Q: The target is a glyoxalase-like domain-containing protein from Micromonospora: MDEQITPILRTDNAEAAVAWYGRLGFTKDWEHRFEPDLPLFVSISRGPMRIFLSEHKGDARPDTLLYLSVHDIDAVAAEFGLSVQQAPWGPEIEVRDPDGNRLRLGATQS

The starting minibinder is: MSREERRQRYIETFERLFEKIGDDAEAFHANLRTLERYLREDEDPFSDEEIEELIRVIEERWREWLRRNQ

The predicted pose of the binder on its target:
């Protein structure tokens, strides 16, 4: 496998976050919990993009910003009721997940 | 739950994780790091020696699992 990056994002409620990221086309790959009542650690993915979501306070800070290059920016904008911003470098939107993490989306180059 | 019972449970839950992640080293190490932090910062923390021993056991179990499940 080539080199890769997997962001770890803070969430207070992984189940809710997984549902929210589903609106962006992510699906849950697996989840892990050390004991029945302990915080969750979850993997979600969409194509080559993978994100870990952690309910553990020590893993990640809230309010993280990610930039995602996607093919479906217009569909995402419609899903969230947003207008696509037309910057000199291309179309762009920003969405905020339930925990305050920010996803800035731009269109992939064809 | 006693300290030894907790220790055994963490080993068992990690062994169940192997089937989910296979040879995914990023997933394995991320979860192992999270467990280490949790055990150190809990209200009834594990000692550095207990944590090191537990980590070594889990890592060996994962390498063994990988050899059997190529």

A: All structures and outcomes here are computed predictions, untested by experiment.

Q: What do the binder mutations R9E, in helix 1, and E26K and N31L, in helix 2, do?

A: They are predicted to be very harmful, leaving no reliable pose. Binder Arg9 lay against target Glu35, and binder Glu26 paired with target Arg50, so both reversals may bring like charges together. That could mask any effect of N31L.

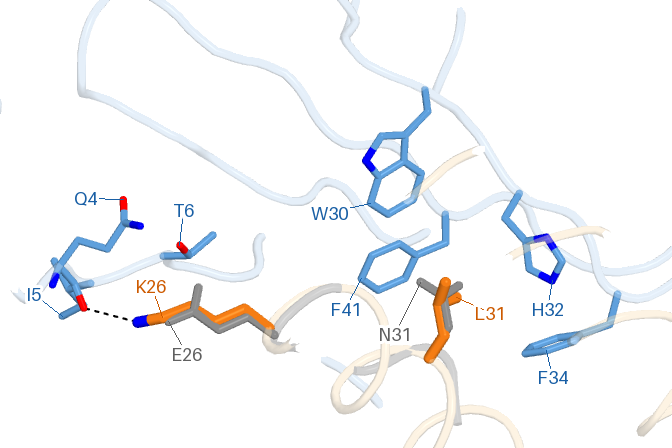
E26K and N31L near target Gln4, Thr6, His32 and Phe41, with old side chains gray, new ones orange and target residues blue. These views use one predicted model apiece and draw its polar contacts as dashes; the text goes by what most predictions agree on, which may be fewer bonds.

Q: What about R6H and Y10N in helix 1?

A: This candidate comes out behind in the prediction. Binder position 6 only grazes the target either way. Tyr10, however, packed on target Phe34 and hydrogen-bonded to target Glu35, and the shorter asparagine holds neither, which probably explains the loss.

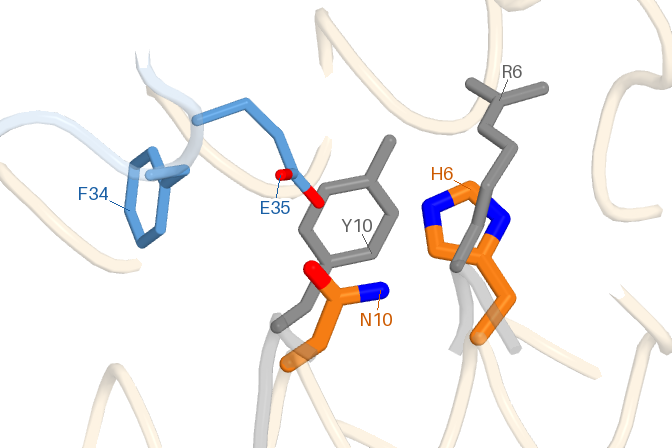
Y10N and R6H beside target Phe34 and Glu35.

Q: And L17N in helix 1, with L35F, R37H and Y38E in helix 2?

A: Binding is much less likely, by the model, and the pose is uncertain. The mutations disturb packing on target His32, Phe34 and Leu38 and remove binder Arg37's salt bridge to target Asp59. Any of these could matter.

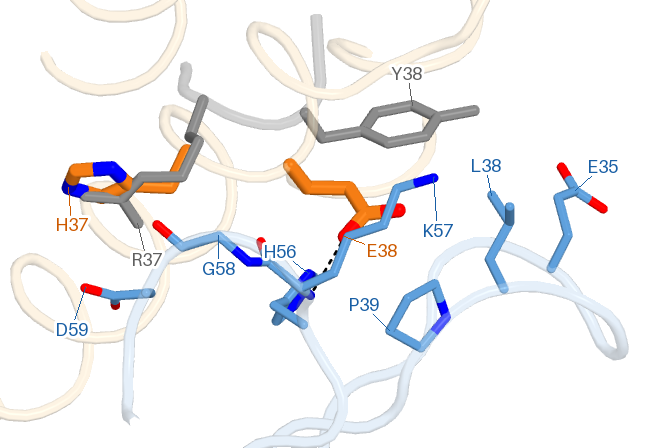
R37H and Y38E near target Leu38, Gly58 and Asp59.

Q: How do E26I, N31L, R37N and Y38D fare in helix 2?

A: They come out ahead in the prediction, and this becomes the current lead. Where binder Asn31 touched target His32 and Phe41, leucine also reaches Trp30 and Phe34, plausibly a better match for these rings. Binder Ile26 trades polar bonds for packing on target Phe52, and binder Asp38 leaves target Leu38 to hydrogen-bond with His56. Binder Asn37 gives up the salt bridge. No mutation can be credited alone.

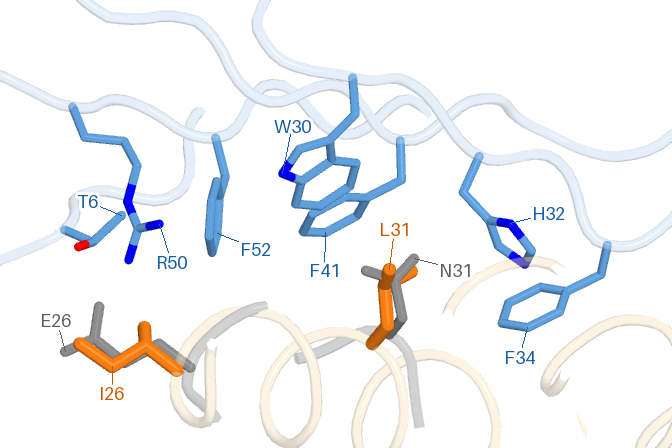
N31L and E26I among target Trp30, His32, Phe34, Phe41 and Phe52.

Q: What follows from R9K and I21A in helix 1, plus A30L and T34S in helix 2?

A: The candidate falls far behind in the prediction, without a dependable pose. Shrinking binder Ile21 may uncover target Trp30, while enlarging binder Ala30 may crowd target Phe52. The other swaps are chemically milder.

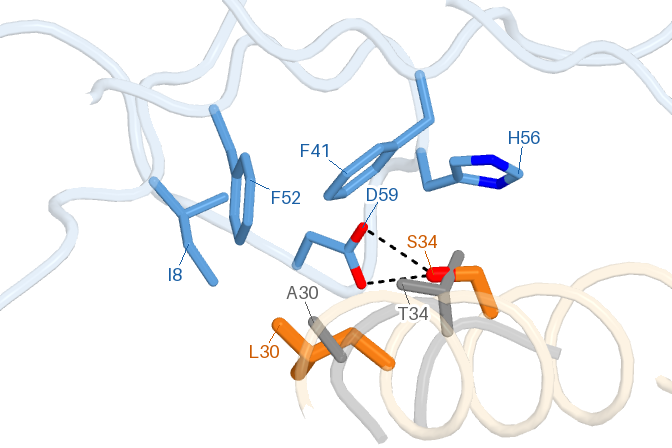
T34S and A30L near target Phe52, His56 and Asp59.

Q: Suppose the current lead takes R16W, I21K, L35F and D38R?

A: The set is predicted to be severely harmful, and no convincing complex forms. Binder Arg16 had no stable contact, but Ile21 and Leu35 packed on target Trp30 and Phe34, where added charge or bulk may fit poorly. Binder Asp38, the partner of target His56, is also replaced.

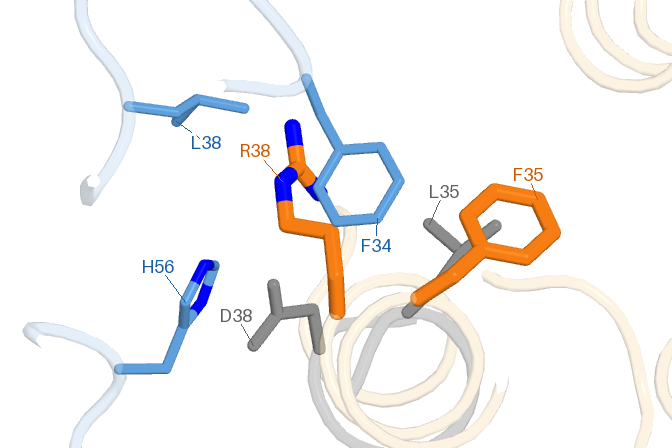
D38R and L35F by target Phe34, Leu38 and His56.

Q: What of N37Q and D38W in helix 2?

A: This pair is far less likely to bind, by the model. Binder Gln37 settles against target Gly58 and binder Trp38 against target Leu38, but the hydrogen bond to target His56 disappears. The extra packing seems a poor substitute.

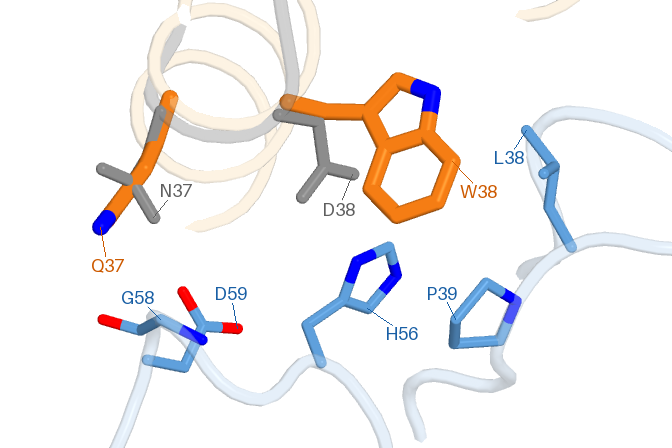
D38W and N37Q near target Leu38, His56 and Gly58.

Q: And R9Q, T13M, F14W and L17M along helix 1?

A: They come out well behind in the prediction. Neutral Gln9 still touches target Glu35 but cannot form the salt bridge Arg9 makes in the current lead. The other replacements keep their partners, yet binder Leu31 loses target Phe34, perhaps displaced by the bulkier residues at binder positions 13 and 14.

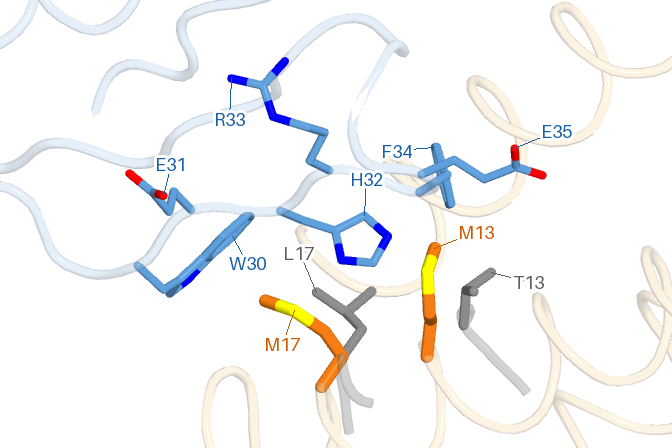
T13M and L17M along target Trp30, His32, Phe34 and Glu35.

Q: What happens with L17N, A27G and L31A?

A: A very harmful effect is predicted, with no trustworthy pose. These binder positions, spanning both helices, all packed on target Trp30. The replacements likely strip away its nonpolar cover, and glycine can also loosen a helix.

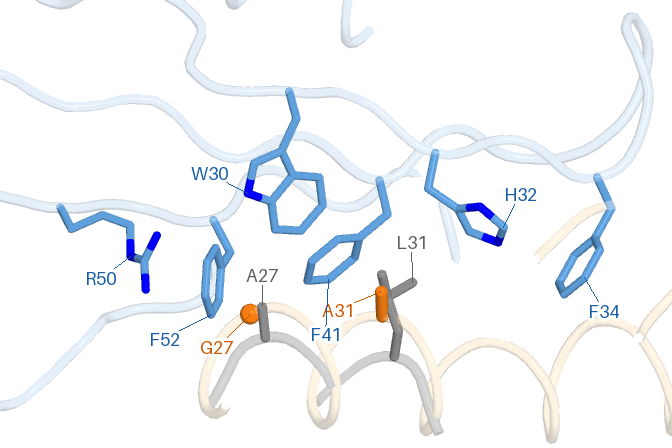
L31A and A27G facing target Trp30, His32, Phe34 and Phe41.

Q: How about L31P and T34S in helix 2?

A: By the model, binding becomes much less likely. Binder Ser34 keeps threonine's hydrogen bond to target Asp59, but binder Pro31 loses target His32 and Phe34. Proline lacks a backbone NH and may distort the helix, which would fit binder Leu35 also losing target Phe34.

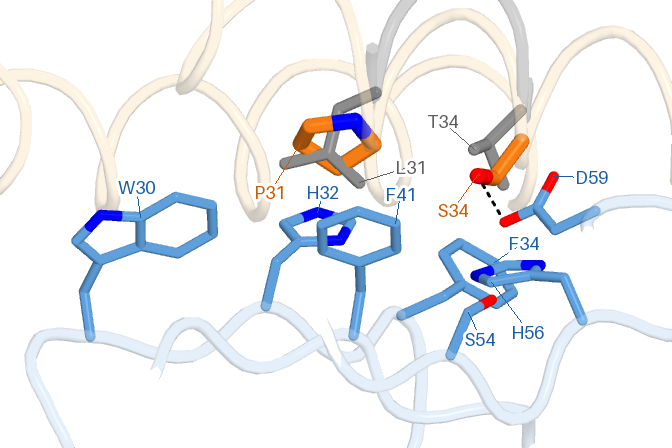
L31P and T34S near target Trp30, Phe41, His56 and Asp59.

Q: And R9F, L17A, L31A and N37Q?

A: The prediction puts this candidate far behind, with its placement unresolved. The binder loses the charge that paired with target Glu35, and trimming both leucines probably leaves a hollow over target Trp30 and His32.

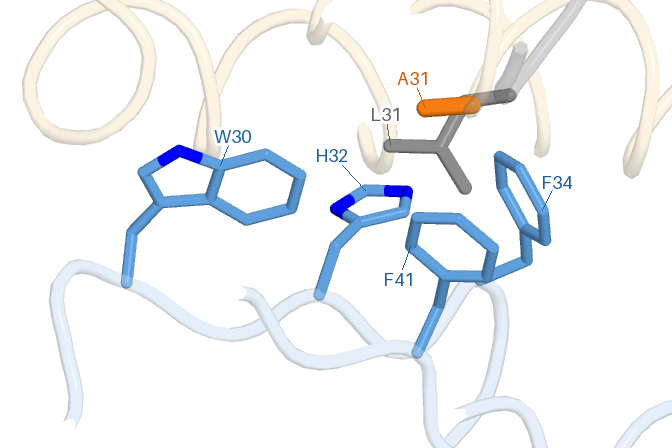
L31A opposite target Trp30, His32, Phe34 and Phe41.

Q: What does T13S in helix 1 do alongside L31A and T34A?

A: The combination is predicted to be harmful. Binder Ser13 adds hydrogen bonds to target His32 and the Phe34 backbone. However, binder Ala31 only brushes the rings leucine packed against, and binder Ala34 has no hydroxyl for target Asp59. Those losses apparently outweigh the gains.

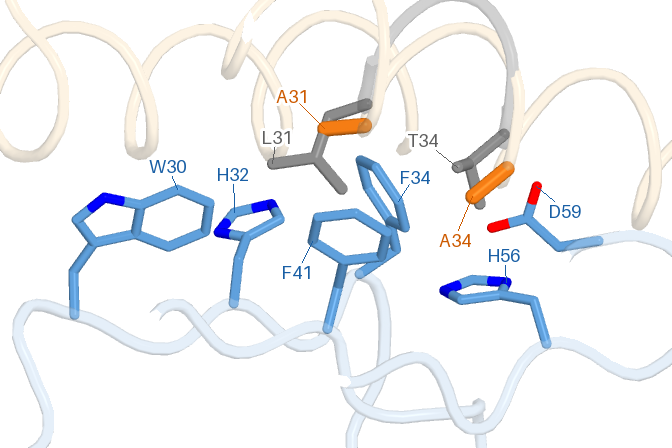
T34A and L31A near target Phe34, Phe41, His56 and Asp59.

Q: What about L17M with L31A?

A: It comes out far behind in the prediction, lacking a credible pose. Both binder leucines rested on target Trp30 and His32. Methionine kept that packing in an earlier candidate, so alanine is the likelier cause, though neither mutation appears alone.

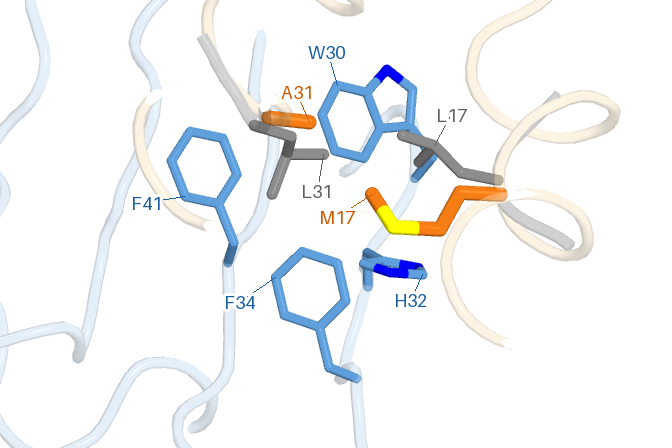
L31A and L17M, laid onto the earlier design's pose, by target Trp30, His32, Phe34 and Phe41.

Q: And T13S and T34S, with E41R late in helix 2?

A: These are predicted to be helpful and join the current lead. Binder Ser13 still packs on target Phe34 and now hydrogen-bonds to its backbone, while binder Ser34 retains the bond to target Asp59. Binder Arg41 lies against target Lys57, where glutamate had no lasting contact. The smaller serines may allow a closer fit, since binder Lys20 and Asn37 gain hydrogen bonds to target His32 and the Gly58 backbone.

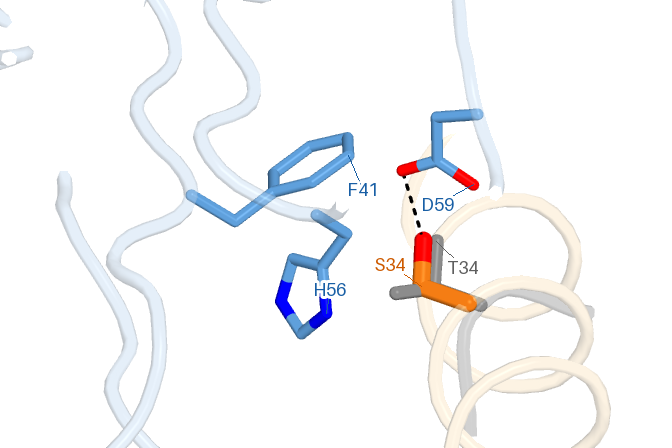
T34S beside target Phe41, His56 and Asp59.

Q: How do S13Y, N37H and R41I compare?

A: They make binding far less likely, by the model. Binder Tyr13 and His37 still pack against the target's loops but lose the backbone hydrogen bonds to Phe34 and Gly58, and binder Ile41 lets go of target Lys57. Small polar groups seem better suited to these backbone sites than rings.

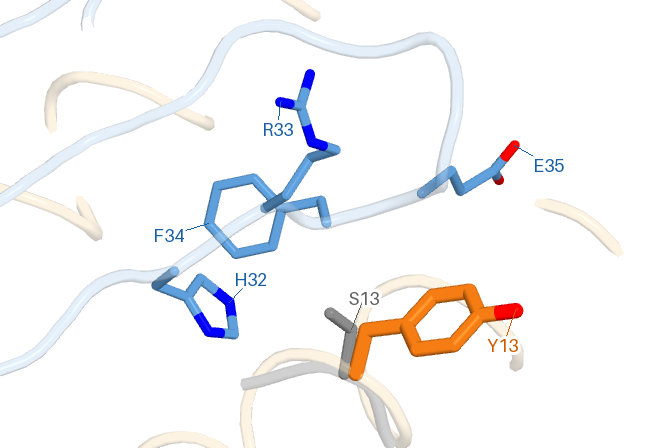
S13Y near target His32, Phe34 and Glu35.

Q: What about R6M in helix 1 and F46W in the loop after helix 2?

A: The pair comes out ahead in the prediction, giving a new current lead. Neither position holds the target before or after, so direct contacts do not explain the gain. Elsewhere, binder Ser13 gains hydrogen bonds to target His32, while binder Leu31 slips off that ring.

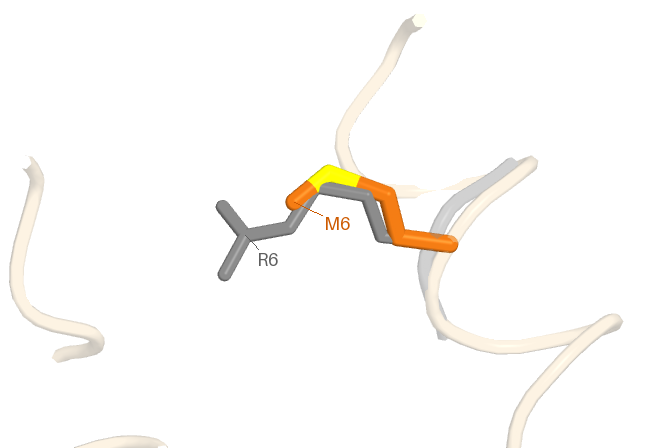
R6M, with no target residue close enough to draw.

Q: And R16F, L17F, A27E and L31V?

A: They are predicted to be highly harmful, with no settled pose. Binder Arg16 only skimmed the target, but the others packed on its rings. Binder Glu27 may force a charge against target Trp30, Phe17 may crowd target His32, and Val31 is shorter than leucine and less suited to a helix.

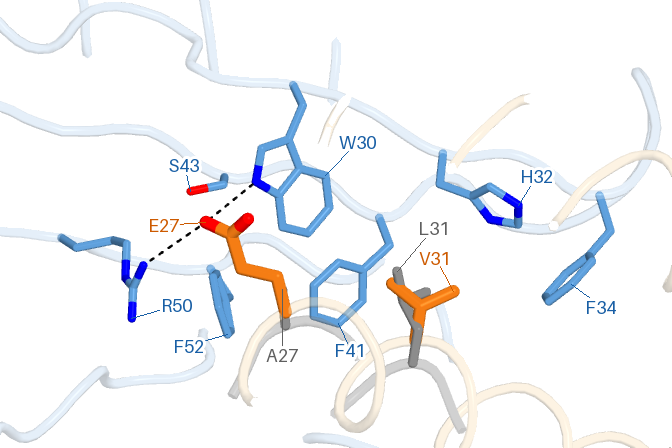
L31V and A27E near target Trp30, Phe34, Phe41 and Arg50.

Q: Which design is best overall?

A: The one carrying R6M, T13S, E26I, N31L, T34S, R37N, Y38D, E41R and F46W. It comes out far ahead of the start in the prediction, with a confidently modelled interface.

Its sequence is: MSREEMRQRYIESFERLFEKIGDDAIAFHALLRSLENDLRRDEDPWSDEEIEELIRVIEERWREWLRRNQ

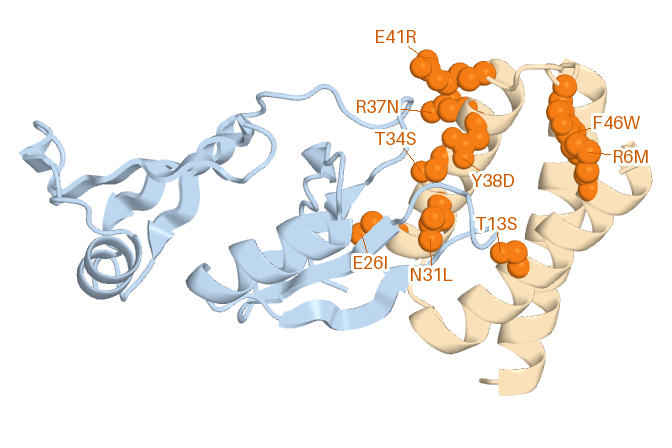
The final complex, with the target pale blue, the binder pale orange and mutated side chains as orange spheres.

Q: What does this target want from a binder?

A: The predictions favor nonpolar cover for target Trp30, His32, Phe34, Phe41 and Phe52. The binder supplies it through Leu31 at the center, surrounded by Tyr10, Phe14, Leu17, Ile21, Ile26 and Leu35, with small alanines at 27 and 30.

Around this patch, they favor compact polar binder residues: Ser13 for target His32 and the Phe34 backbone, Ser34 for Asp59, Asn37 for the Gly58 backbone and Asp38 for His56. At the edges, binder Arg9 and Asp24 complement the charges of target Glu35 and Arg50, while binder Lys20 reaches target Trp30, Glu31 and His32, and binder Arg41 rests on target Lys57.

They disfavor shrinking binder Leu31 or making it proline, putting charges against target Trp30, removing binder Arg9's charge and adding bulk at binder positions 13 or 38. Since the mutations came in groups, each preference remains an inference.